An exposed strand edge running into a glycine-rich tail poses a double problem: a binder has to satisfy a row of backbone hydrogen bonds while covering the aromatic and aliphatic side chains beside them. That was the site on the target, the bacterial thiamine biosynthesis protein ThiS. Structures and outcomes alike were computed, not measured, with each mutation's effect inferred from the predicted interface.

Target sequence: MITVKVNGKEENVKEGSTVQSVLDDKDVRTEMVAVELNGTLLSKEEFSERALNKGDALEFLYYMAGGLN

Starting 94-residue minibinder: GGPFDFEPGVPYLIPQSDLDEIIDFFREVLGSPSLAELVESWRNDPEKQGRPVSEVIRELIEEAKKEGVDEEPVERFLMRVFNRVKERVLRRLQ

In the starting model, binder Tyr12, Ile14 and Gln16 paired backbone to backbone with target Met64, Tyr62 and Phe60. Binder helices 2 and 3 closed around target Met64, and the loop between them ran past target Met32 toward the tail.

In round 1, Y12Q with Q49F came out behind the starting design in the prediction. Binder Gln12 kept the strand pairing with target Met64 but gave up tyrosine's packing against target Ala65 and Gly66. In the binder loop, Phe49 still touched target Met32 but could not hydrogen-bond to its backbone as glutamine had. Either loss may have mattered.

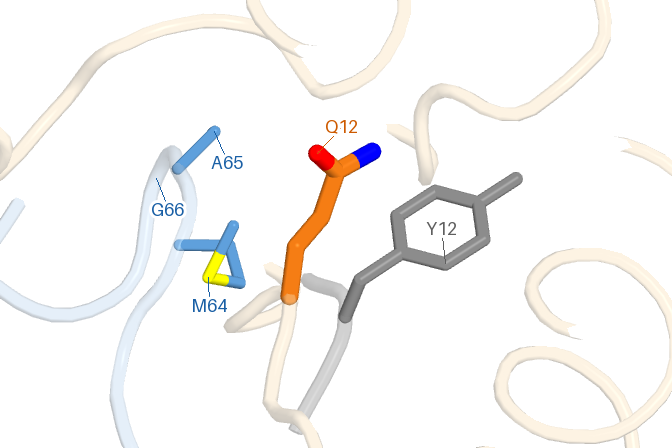
Y12Q beside target Met64, Ala65 and Gly66, with the old side chain gray, the new one orange and target residues blue. Here and below, any dashes link polar atoms that lie close in one sampled model; the discussion ignores those that don't recur across predictions.

Round 2 tried S54N and E55Y in helix 3 and finished about level, so the starting design remained the running best. Binder Tyr55 lay against target Leu68, where glutamate had made no lasting contact, while Asn54 only grazed the tail. The extra cover brought no evident benefit.

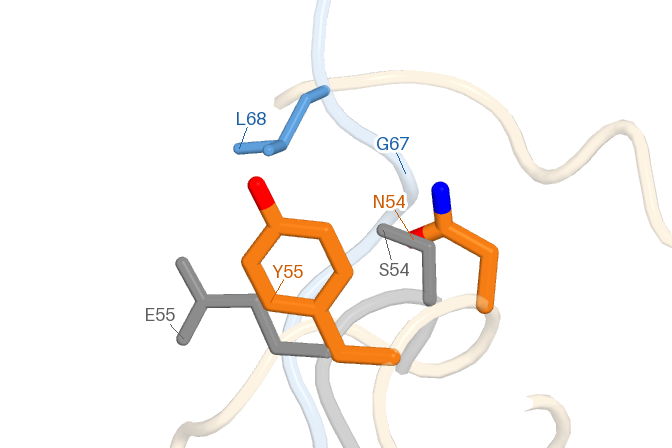
S54N and E55Y near target Gly67 and Leu68.

L13F and S54V left round 3 behind the running best. On the binder strand, Phe13 kept leucine's contacts with target Leu61 and Tyr63 and also reached target Ala34 and Leu41. Binder Val54 lost serine's faint touch on target Leu68. The contacts do not readily explain the setback.

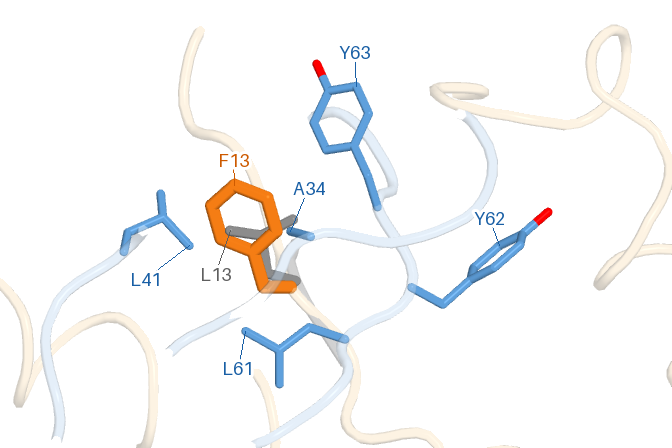
L13F among target Ala34, Leu41, Leu61 and Tyr63.

Round 4, L13P with N44T, came out ahead and became the running best. Binder Pro13 rested on target Leu61 and Tyr63 as leucine had, and binder Pro8 gained contact with target Gly67. Thr44, in binder helix 2, remained peripheral. Proline restricts its own backbone and may have held the strand in a shape suited to pairing, though neither mutation was tested alone.

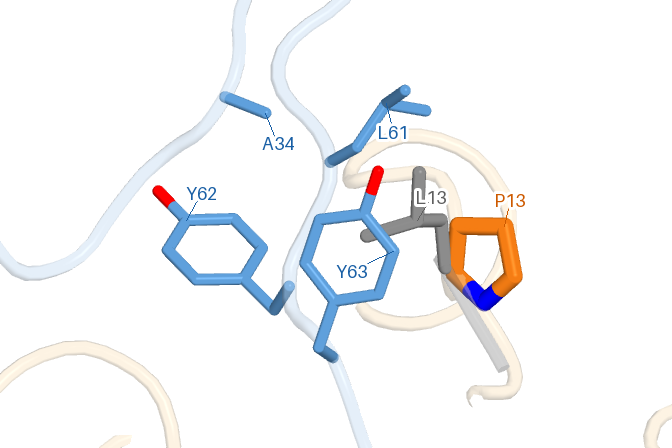
L13P beside target Leu61, Tyr62 and Tyr63.

With P46K and G50V, round 5 fell far behind. Binder Lys46 met target Met32 as proline had, but Val50 lost glycine's backbone hydrogen bond to target Tyr63 and only brushed target Ala65. The binder loop may have depended on proline's rigidity or on backbone angles that glycine adopts easily.

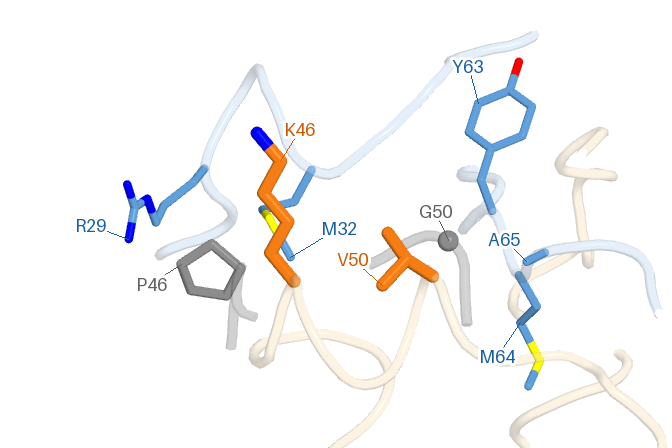
P46K and G50V with target Met32, Tyr63 and Ala65.

Round 6 combined D45V, P46Y and G50M and also came out far behind. These loop positions had touched target Met32 and paired with target Tyr63. With bulkier residues in place, the binder could not be positioned reliably, so no new contacts could be read.

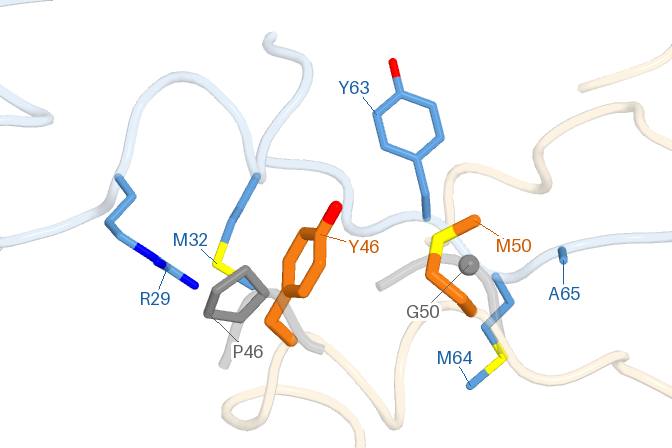
P46Y and G50M with target Arg29, Met32 and Tyr63.

In round 7, E7P and V10I moved ahead in the prediction, and both were kept. In the loop before the binder strand, Pro7 skimmed target Gly66 and Gly67 as glutamate had, while Ile10 lost valine's backbone hydrogen bond to target Gly66. The contacts offer no reason for the gain, although proline may have stiffened the loop.

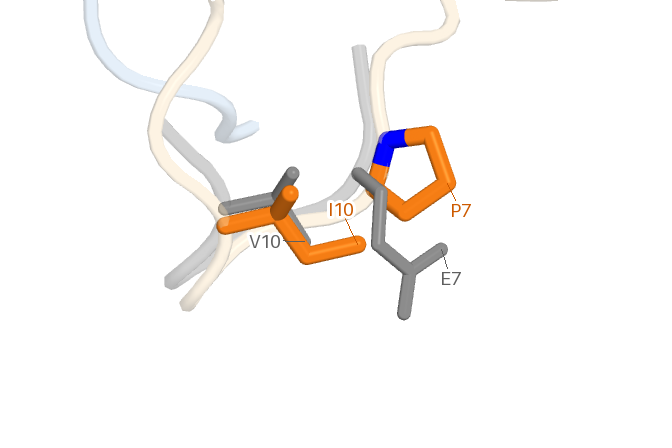
V10I and E7P, with no target residue close enough to be drawn.

D20E and A36I put round 8 far behind. Glu20, in binder helix 1, formed a salt bridge with target Lys9 that the shorter aspartate had not, while position 36 in helix 2 stayed off the interface. However, the binder shifted, and its Phe6 and Tyr12 lost backbone hydrogen bonds to target Gly67 and Met64. That disruption probably outweighed the new contacts, but its cause was not isolated.

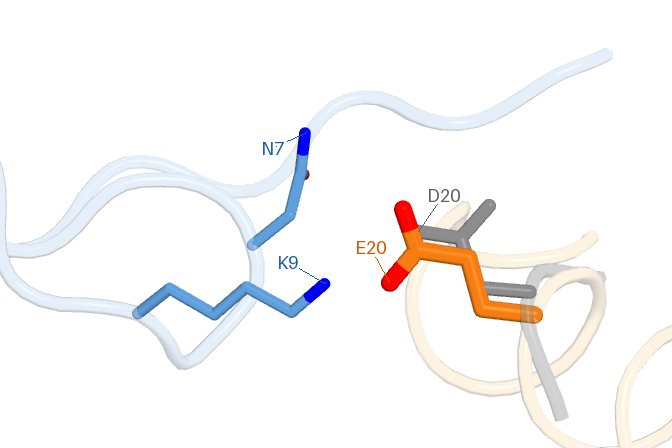
D20E near target Asn7 and Lys9.

Round 9 introduced W42I, R43M and P52H, which came out ahead and were carried forward. In binder helix 2, Ile42 took over tryptophan's contact with target Met64, and Met43 replaced arginine against target Tyr62, offering the ring an uncharged, flexible partner. In the binder loop, His52 packed against target Ala65 and hydrogen-bonded to the backbone of target Gly66, both of which proline had scarcely reached. Any of these could have helped, even as binder Gly50 lost its bond to target Tyr63.

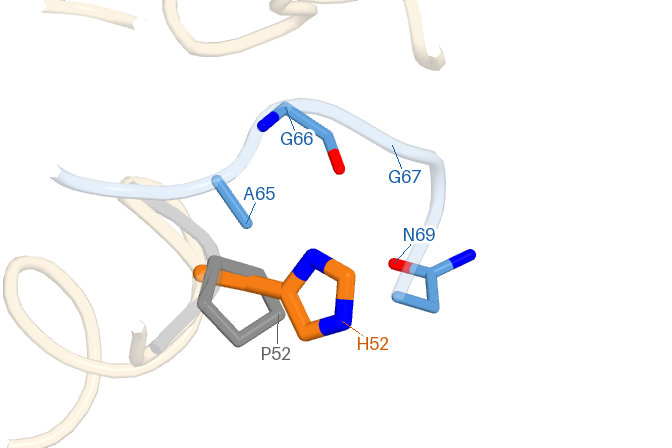
P52H beside target Ala65, Gly66, Gly67 and Asn69.

The prediction placed round 10, D5W with M43L, far behind. Binder loop position 5 made no stable contact with either side chain. Leu43 lost methionine's packing on target Tyr62, and neighbouring binder Ile42 came away from target Met64. Branched leucine may have been unable to follow methionine's path to the ring.

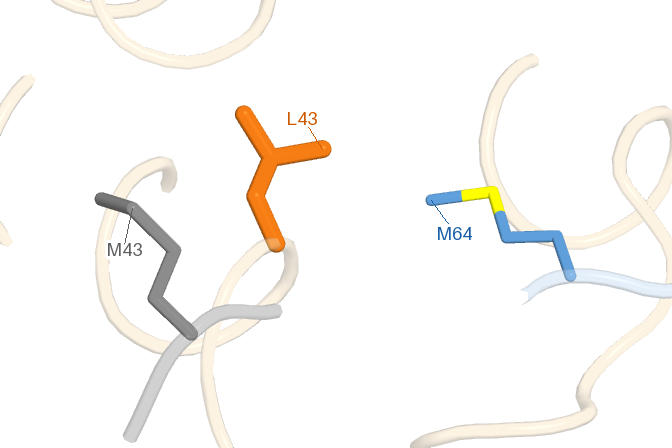
M43L near target Met64, with the old binder laid onto the new pose.

In round 11, P13G, H52F and S54D came out behind. Binder Phe52 spread along the target tail from Ala65 to Leu68, without histidine's hydrogen bond, and binder Asp54 gained contact with Leu68. Gly13, however, had no side chain to cover target Leu61 and Tyr63. A looser, less well packed binder strand plausibly cost more than the tail contacts returned.

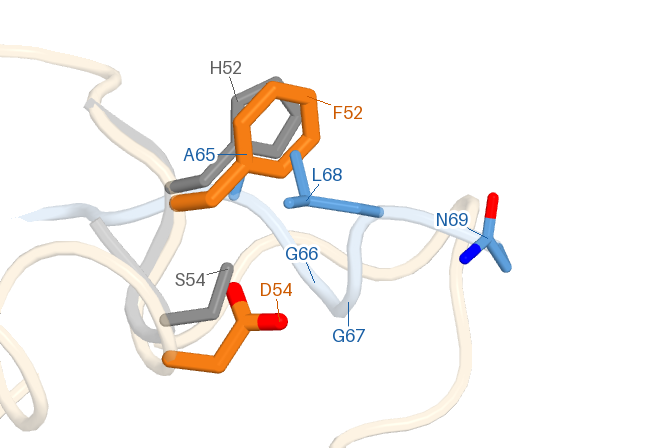
H52F and S54D along target Ala65 to Asn69.

Round 12 brought I14V, Q49E and G50I and landed far behind. Binder Val14 preserved isoleucine's contacts with target Tyr62 and Met64, while Glu49 largely withdrew from target Met32. Binder Ile50 pressed on target Met32 and Tyr63 to Ala65, much more than glycine had, but binder Ile42 and Met43 lost their packing. Bulk in the loop may have levered helix 2 away.

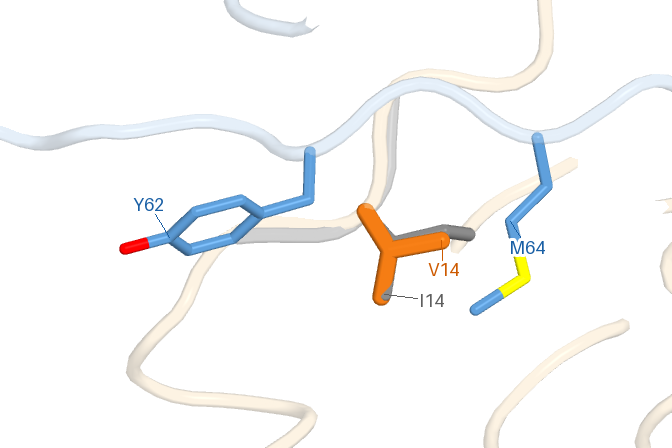
I14V beside target Tyr62 and Met64.

S17N, M43W and R58S likewise sent round 13 far behind. In binder helix 1, Asn17 traded serine's hydrogen bonds with target Glu59 for one to the backbone of target Asn7, and binder Pro15 and Gln16 also lost contacts with Glu59. Binder Trp43 covered target Met64 as well as Tyr62, while Ser58 in helix 3 dropped arginine's contact with target Asn69. The broken polar network is a plausible cause.

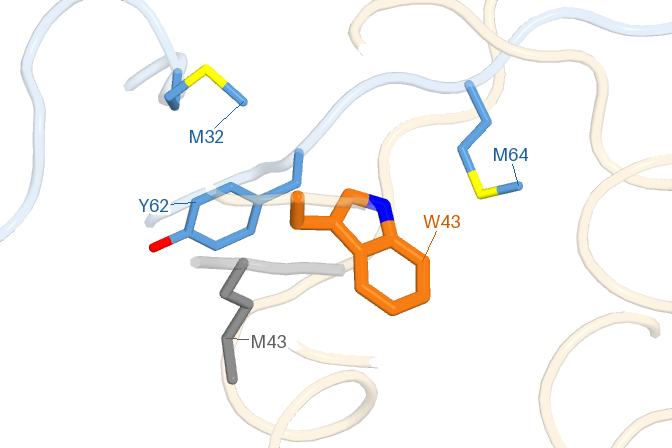
M43W with target Met32, Tyr62 and Met64.

Round 14, Q16S with S17M, came out far behind the running best. Binder Gln16 and Ser17 had hydrogen-bonded to target Asn7, Glu59, Phe60 and Tyr62 between them, and the variant had no trustworthy placement. Shortening one side chain and removing the other's hydroxyl probably dismantled this anchor.

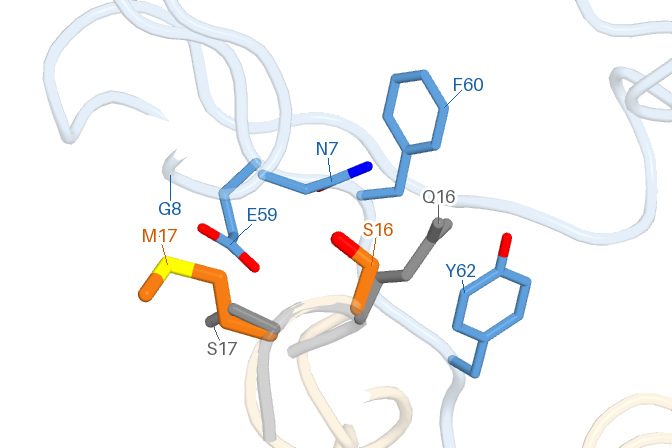
Q16S and S17M near target Asn7, Glu59, Phe60 and Tyr62, with the variant laid onto the earlier design's pose.

For round 15, I14F and R92H gave a design that trailed far behind. Binder Phe14 kept the pairing with target Tyr62 and the packing on target Met64, but binder Ile42 lost its own contact with Met64, suggesting crowding by the ring. In binder helix 4, His92 gave up arginine's salt bridge to target Glu36, another possible cost.

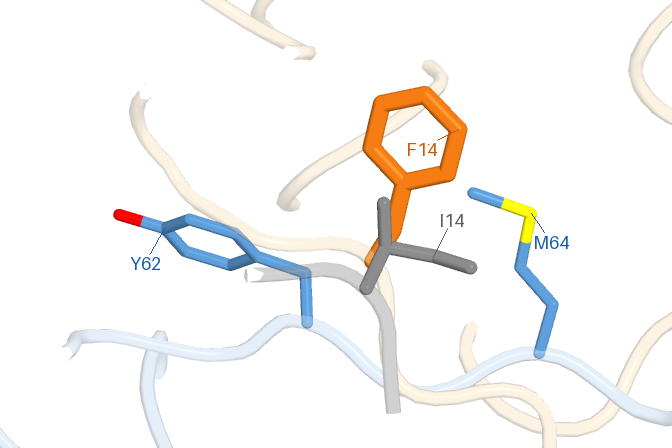
I14F beside target Tyr62 and Met64.

Y12T and I42L left round 16 far behind as well. Binder Leu42 still met target Met64, and Thr12 retained the backbone pairing but no longer covered target Ala65 and Gly66. The same loss had occurred in round 1, which suggests that a flat ring suited this nearly bare stretch of backbone.

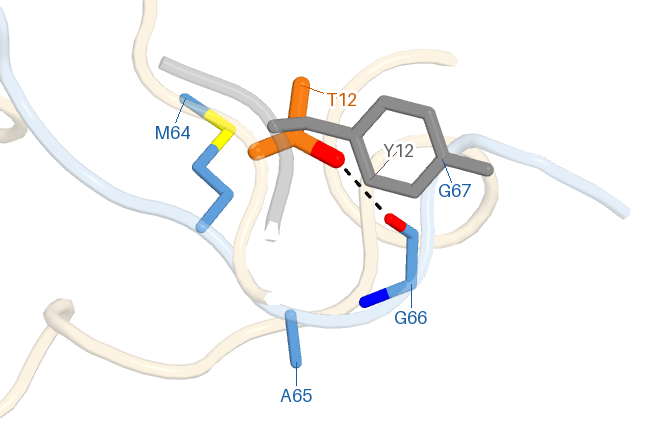
Y12T beside target Met64, Ala65, Gly66 and Gly67.

In round 17, P11T and D20E came out ahead and were kept. Thr11, on the binder strand, touched target Tyr63 as proline had, and Glu20 now grazed target Asn7 and Lys9. Binder Asp5 and Phe6 gained hydrogen bonds to target Asn69, and Ile10 bonded to target Gly66 as His52 released it. A better-held tail may explain the gain. The result also showed that D20E could be tolerated, casting suspicion on A36I in round 8, although the surrounding sequence differed.

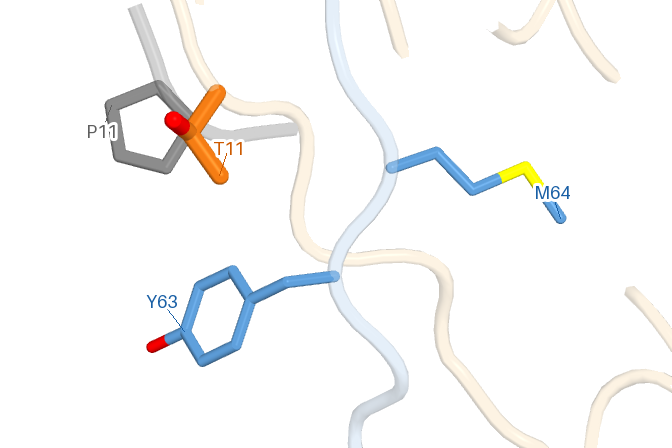
P11T beside target Tyr63 and Met64.

The round 17 design was the overall best, far ahead of the start and with a confidently predicted interface. It carried E7P, V10I, P11T, L13P, D20E, W42I, R43M, N44T and P52H.

Final sequence: GGPFDFPPGITYPIPQSDLEEIIDFFREVLGSPSLAELVESIMTDPEKQGRHVSEVIRELIEEAKKEGVDEEPVERFLMRVFNRVKERVLRRLQ

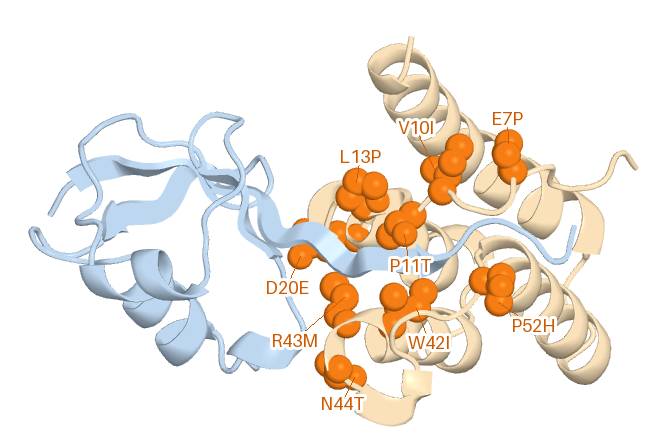
The final complex, with the target pale blue, the binder pale orange and side chains that differ from the start as orange spheres.

Because mutations always came in groups, preferences at single positions remain inferences. The predictions favored a binder strand paired with target Phe60 to Met64, with tyrosine at binder position 12 over target Ala65 and Gly66, proline at 13 against target Leu61 and Tyr63, and isoleucine at 14. They favored polar Gln16 and Ser17 on the binder to hold the region around target Glu59, a hydrophobic pocket of binder Ile14, Ile42, Val53, Val56 and Phe82 around target Met64, and a flexible binder Met43 on target Tyr62. The target's tail was best served by hydrogen bonds, mostly to its backbone, with binder His52 alongside. The predictions argued against replacing binder Gly50 with anything bulky, enlarging position 14, removing the ring at 12 or disturbing the polar pair at 16 and 17. Added contacts generally did not pay when this core loosened.